# Side chains at the interface of a nanobody and an AraC-family regulator

The target was an AraC-family transcriptional regulator from Sphingobacteriaceae.

Target sequence: MLKAAKILEEQMTQKFPGVNALATSVQVSPSKLKRDFKKEHGLTPLEYFRTRQIIYITGMLNGRQKTIKELAMMLGFKKISAFSVWYRKISGTDII

Starting nanobody sequence: QVQLVESGGGMVQPGGSLRLSCAASGFTFSKAGMSWVRRAPGKGPEWVSTIFYKGGRTSYADSVKGRFTISRDNAKNTLYLQMNSLKPEDTALYYCTAFRPGDSSEPGGIRVYWGQGTQVTVSS

This is the structural model for those sequences.
Amino acid sequence: MLKAAKILEEQMTQKFPGVNALATSVQVSPSKLKRDFKKEHGLTPLEYFRTRQIIYITGMLNGRQKTIKELAMMLGFKKISAFSVWYRKISGTDII
Amino acid sequence: QVQLVESGGGMVQPGGSLRLSCAASGFTFSKAGMSWVRRAPGKGPEWVSTIFYKGGRTSYADSVKGRFTISRDNAKNTLYLQMNSLKPEDTALYYCTAFRPGDSSEPGGIRVYWGQGTQVTVSS
């Protein structure tokens, strides 16, 4: 049973919990988690987590529900510039 | 140029059904994961369902499991959402998204594209 995807969804506004911590939470080895998660979802746990984060960030910006500053603060960035650099790194696209 | 164009929205009574389509162009559709995301009036975006390009695995939000079915036709570059047993709380603007892992310099990097959305309204 993989509850790992739900944990990642619930934590998408925080840091990635790490494969070891995630594996402990679902009572499997890190190797088994990585293998089974990719088999079930077609993505690594980190890729899955980033997919949900980017969907959330882009949706909030496009829907004008949050400003860039609000999202940066929510995600734990102290500077908007740091958030912008991070977003470009993980998405391949600048914040609009 | 990437384009995602949603269609098939409309007004339906509770208990009814609709089938949404998303026509995709400007990228290799068969190598992209696809998602449906919805936004109800005054609410933030809510993930609905994902279909992965590898193995055709699907996943759903708990709120739609058993009622909605995501599918894709790689030959037609089209994503679908079959929505059955519709409820007033399913009323929202439904967006098609596409994503590809591994294109950034960061591990876990994901490129995501969005359509403009199609409106679904469920009311008596």

Every structure described here, and every gain, loss or lack of change in binding, was estimated by computation rather than measured.

## CDR3 position 110 and CDR2 position 57

Within the binder, the I110W replacement (numbered sequentially along the chain) decreased predicted affinity for the target. In the starting design, I110 of CDR3 rested against target E47 and T51, and its backbone formed a hydrogen bond with the backbone of target I90. With tryptophan there, the binder could not be placed reliably on the target. The indole ring may have been too bulky for a space that accommodated isoleucine. The starting design was kept.

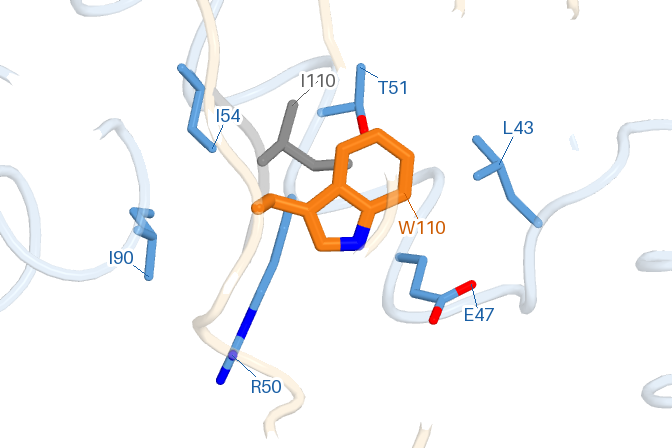
The I110W replacement, with the old side chain in gray, the new one in orange, and target residues including E47, T51 and I90 in blue. These views use one predicted model apiece and draw its polar contacts as dashes; the text counts only contacts that most of the models share.

R57S, in CDR2, pushed predicted binding upward. The arginine had lain against target E40 and hydrogen-bonded to its backbone, whereas the serine bonded to target H41. Other contacts appeared as well: binder W47 met target E9, binder S59 formed a hydrogen bond with that same glutamate, and binder Y53 settled against target G42. A short polar side chain plausibly let this face of the nanobody sit closer while still offering a hydrogen bond. R57S was carried forward in the best design so far.

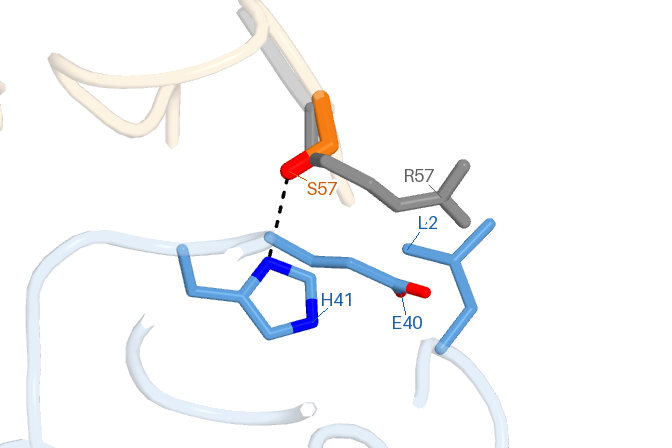
R57S beside target L2, E40 and H41, with the old binder laid onto the new pose.

The I110L variant was built from the best design so far, and it was predicted to be the weaker binder. Leucine stayed in contact with target T51 but lost both the contact with target E47 and the backbone hydrogen bond to target I90. Binder E106 picked up a contact with I90, while the bond from binder S57 to target H41 disappeared. Leucine and isoleucine are isomers that branch at different carbons, so the result suggested that shape mattered here even when size and hydrophobicity were conserved.

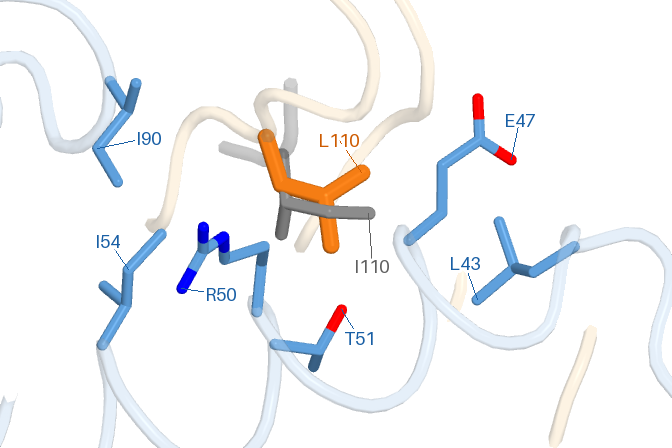
I110L among target L43, E47, R50, T51, I54 and I90.

The I110H variant was predicted to lose a great deal of affinity. The model gave no dependable arrangement of the complex to compare with the contacts of isoleucine at target E47, T51 and I90. Histidine has a flat, polar ring whose nitrogens need hydrogen-bond partners when buried, and it was probably a poor substitute for a compact hydrocarbon.

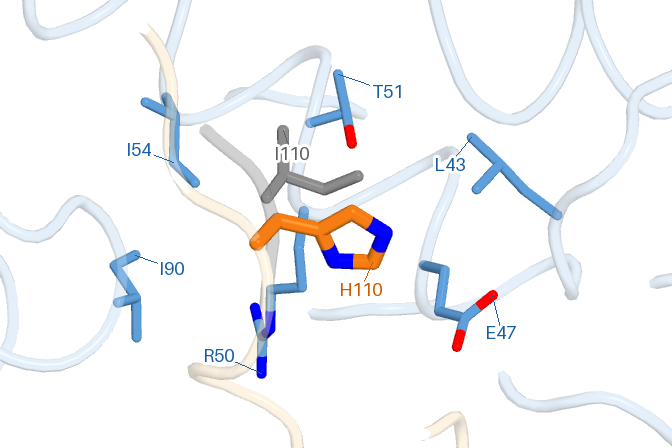
I110H with nearby target residues, including E47, T51 and I90.

## Around the three CDR loops

With E106G, binding was expected to fall far below that of the best design so far. Binder E106, in CDR3, had leaned on target K89, placing an acidic side chain near a basic one, although no salt bridge was identified. The glycine variant had no trustworthy bound structure. Removing the side chain and making the loop more flexible could each have contributed, and this replacement could not separate the two effects.

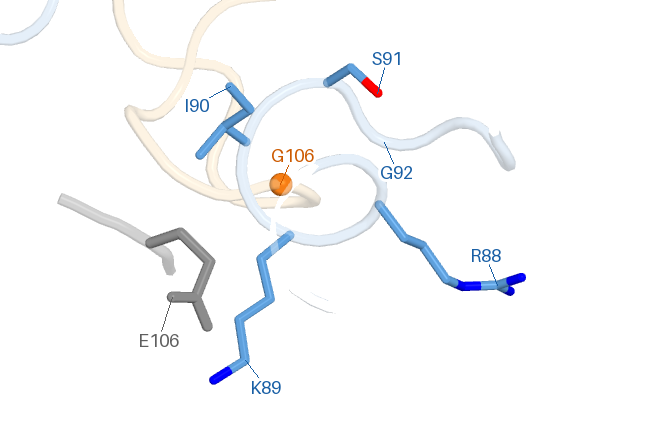
E106G near target R88 through G92, with the variant laid onto the earlier design's pose.

In CDR1 of the binder, the K31I replacement decreased computed affinity. K31 had made no lasting contact with the target, and the position of the isoleucine variant on the target was uncertain, so the contacts did not explain the loss. A residue outside the visible interface was evidently not always free to change.

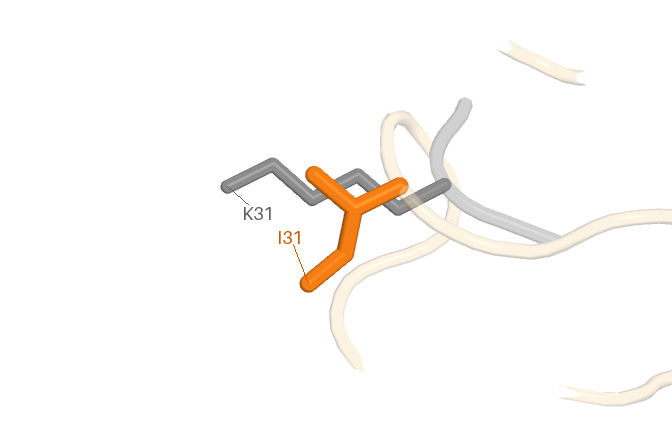
K31I, with no target residue close enough to be drawn.

T97G pushed predicted binding downward. Binder T97, at the base of CDR3, had only grazed target I55, and after the replacement the complex could not be modelled with confidence. So light a contact seemed unlikely to account for the whole effect. Threonine favors extended backbone conformations, and glycine may have loosened the strand from which the loop emerged.

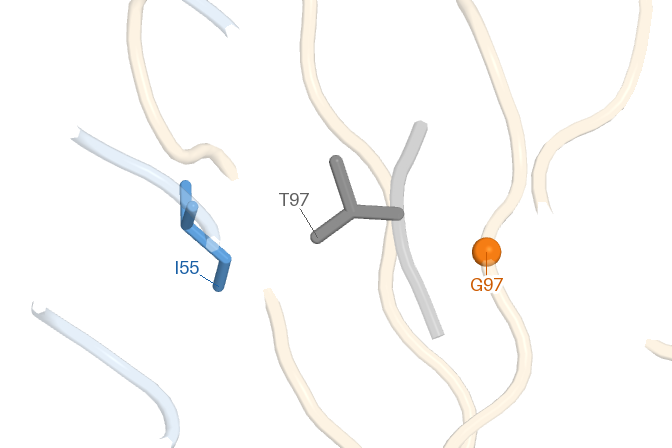
T97G beside target I55.

The F52L variant, made from the best design so far, was modelled as the weaker binder. In CDR2, F52 had lain against target H41 and Y48, whereas leucine reached only H41. The hydrogen bonds from binder S57 to target H41 and from binder R39 to the backbone of target G59 were lost, as was the contact of binder I110 with target T51. Binder R111 gained a contact with target G92. The broad aromatic ring may have helped to seat the whole nanobody, which would explain why the changes spread so far.

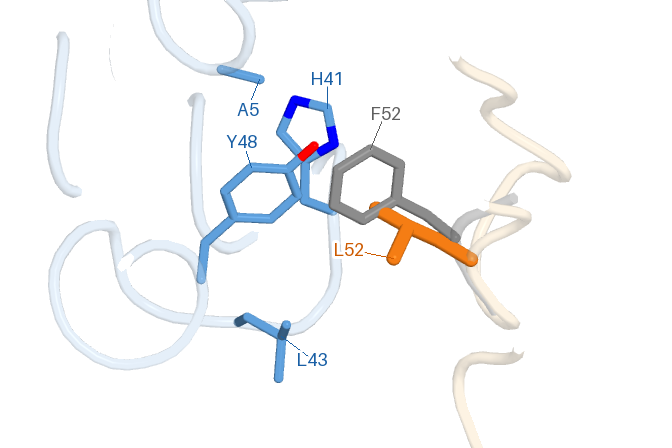
F52L with target A5, H41, L43 and Y48.

The I110N variant was predicted to suffer a large loss of affinity. Where isoleucine had contacted target E47, T51 and I90, asparagine yielded no reliable binding geometry. Its amide is costly to remove from water unless the new surroundings supply hydrogen bonds. Both polar replacements, histidine and asparagine, had fared worse than leucine and tryptophan, which pointed to a preference for nonpolar surface at this position.

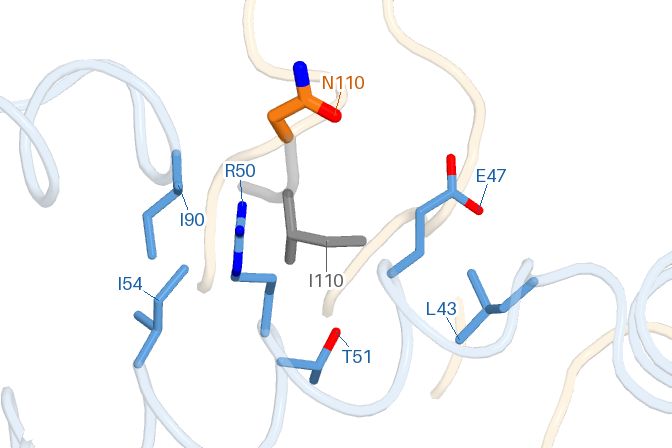
I110N near target E47, T51 and I90, with the variant laid onto the earlier design's pose.

Once K54D was introduced, binding was expected to decrease sharply relative to the best design so far. Binder K54, in CDR2, had rested against target K39 and G42, and the aspartate variant could not be positioned with any certainty. Charge alone would have suggested a benefit from placing an acid near a target lysine. The long aliphatic stem of K54 may have mattered more, or the new negative charge may have been unwelcome near target E40.

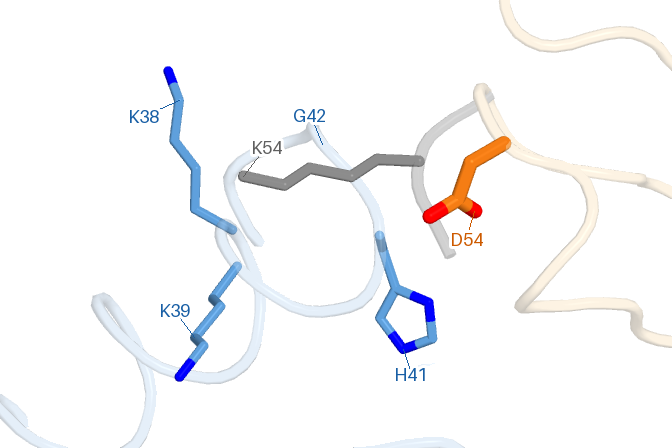
K54D near target K38, K39, H41 and G42, with the variant laid onto the earlier design's pose.

## CDR3 and the target's C-terminal segment

Within the binder, the G102L replacement increased predicted affinity for the target. Glycine had offered no persistent contact, but leucine reached target S91 and G92, where a helix gave way to a loop. In addition, binder P101 met target E47, and binder W114 formed a hydrogen bond with target T58. Small residues such as serine and glycine leave the backbone accessible, and leucine probably covered surface that had gone unused. G102L joined R57S in the best design so far.

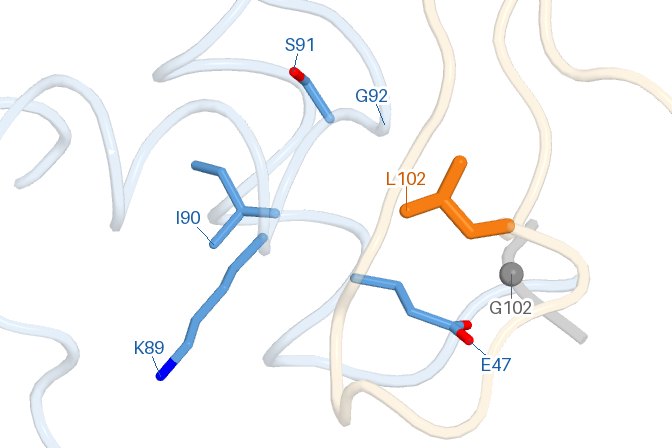
G102L with target E47 and the stretch from K89 to G92.

I110L, now tested alongside L102, again pushed predicted binding downward. This time leucine preserved the contacts with target E47 and T51 and the backbone hydrogen bond to target I90, and it also reached target R50. The losses lay elsewhere: binder P101 left target L43 and E47, and binder R111 left target T93. The shape of isoleucine may therefore have supported the surrounding loop. Keeping the local contacts was not enough to make the two isomers equivalent.

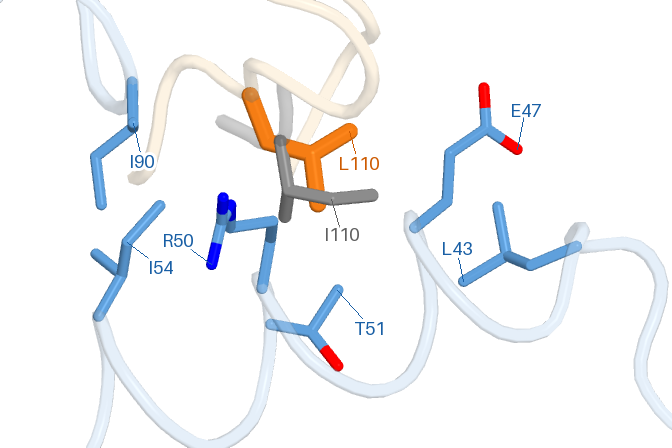
I110L with surrounding target residues, including L43, E47, R50, T51 and I90.

The G109I variant was built from the best design so far and was computed to bind more weakly. G109 had only brushed target E47 and I90. Isoleucine made contact with target S91, but binder L102 lost its hold on target S91 and G92, and binder R111 lost target T93. The two hydrophobic side chains appeared to compete for the same patch, so the added contact came at the expense of existing ones.

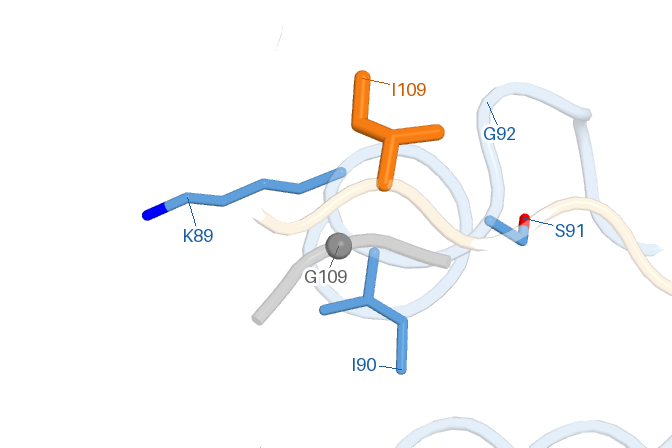
G109I beside target K89, I90, S91 and G92.

## The flanks of CDR2 and the target's central helix

The T58G variant was predicted to keep about the same affinity as the best design so far. Binder T58 had made a glancing contact with target L2, and glycine made no stable contact. Binder F52 shifted from target Y48 to target E40, and binder K65 no longer sat close to the like charge of target K6. Relief of that repulsion may have offset any small loss of packing. The replacement was not carried forward.

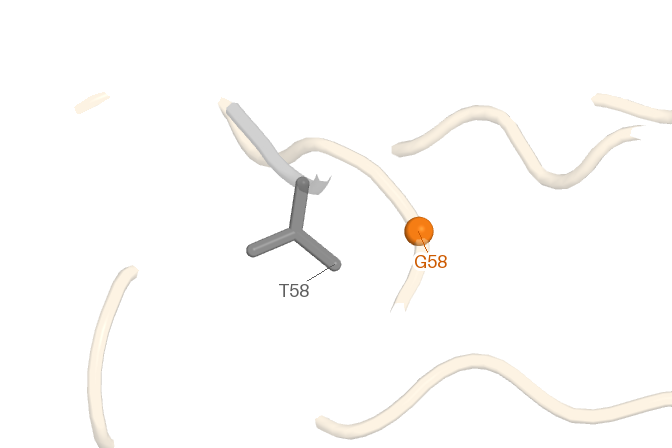
T58G in the binder, with no target residue near enough to be shown.

With T50Q, binding was expected to increase relative to the best design so far. Binder T50 had no consistent contact, while the longer glutamine lightly touched target Y48 and R52. Binder R39 came to rest on target G59, binder F52 exchanged target Y48 for G42, and binder S57 bonded to the backbone of target E40. The close approach of binder K65 to target K6 disappeared, as did the hydrogen bond from binder W114 to target T58.

Because the glutamine's own contacts were faint, the gain probably came from a broader resettling of the interface. The result also suggested that losing target Y48 had not alone accounted for the outcome of F52L. T50Q was carried forward.

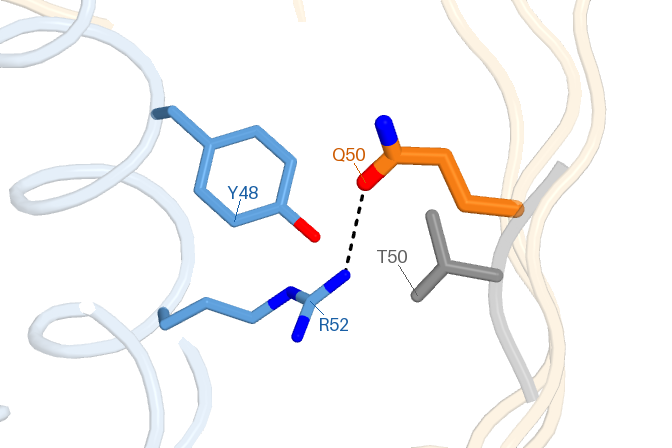
T50Q beside target Y48 and R52.

In CDR3 of the binder, the G108H replacement decreased modelled affinity. Glycine had skimmed target L46, E47 and R50. Histidine made firmer contact with L46, but binder P101 lost its contact with target E47. As at position 109, adding a side chain may have displaced another part of the loop, and the glycine was retained.

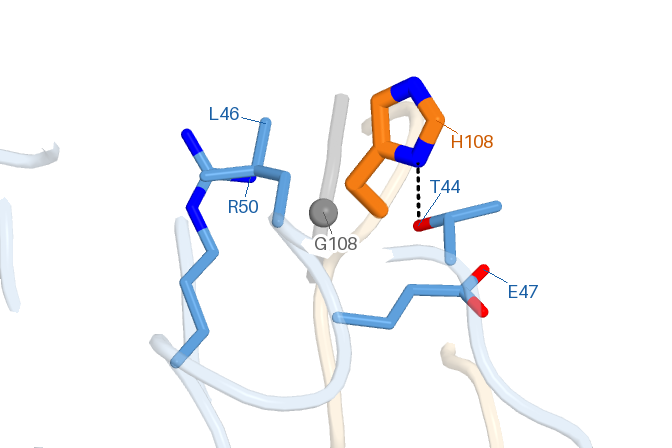
G108H with target T44, L46, E47 and R50.

## The interface as a whole

The best design overall combined T50Q, R57S and G102L. It was predicted to bind far better than the starting nanobody, although confidence in its modelled interface was only moderate.

Final nanobody sequence: QVQLVESGGGMVQPGGSLRLSCAASGFTFSKAGMSWVRRAPGKGPEWVSQIFYKGGSTSYADSVKGRFTISRDNAKNTLYLQMNSLKPEDTALYYCTAFRPLDSSEPGGIRVYWGQGTQVTVSS

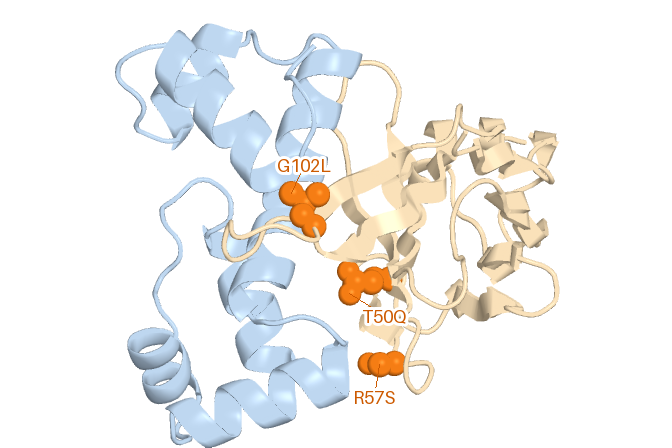
The whole final complex, with the target in pale blue, the binder in pale orange, and the side chains changed by T50Q, R57S and G102L as orange spheres.

The predictions favored a binder that engaged this target with both its framework and its loops. Framework residues V37, P45, W47 and W114 laid nonpolar surface along target R52, I55, T58, G59 and M60. Binder R39 bonded to the backbone of target G59, and binder D62 formed a salt bridge with target K6. None of these positions was varied, so their roles rested on the modelled contacts alone.

In CDR3, the predictions favored isoleucine at binder position 110, against target E47 and T51, over every alternative tried. They also favored leucine at 102 to cover target S91 and G92, glutamate at 106 beside target K89, and glycine at 108 and 109. In CDR2, they favored an aromatic ring at 52 against target H41, a small polar serine at 57 near target E40 and H41, lysine at 54, and the longer polar reach of glutamine at 50.

The binder replacements most strongly disfavored were polar residues at 110, aspartate at 54 and glycine at 106. Leucine or tryptophan at 110, leucine at 52, glycine at 97, isoleucine at 31 and bulky side chains at 108 or 109 also carried a predicted cost. Added bulk was favored where it reached target surface without displacing the contacts that CDR3 already made.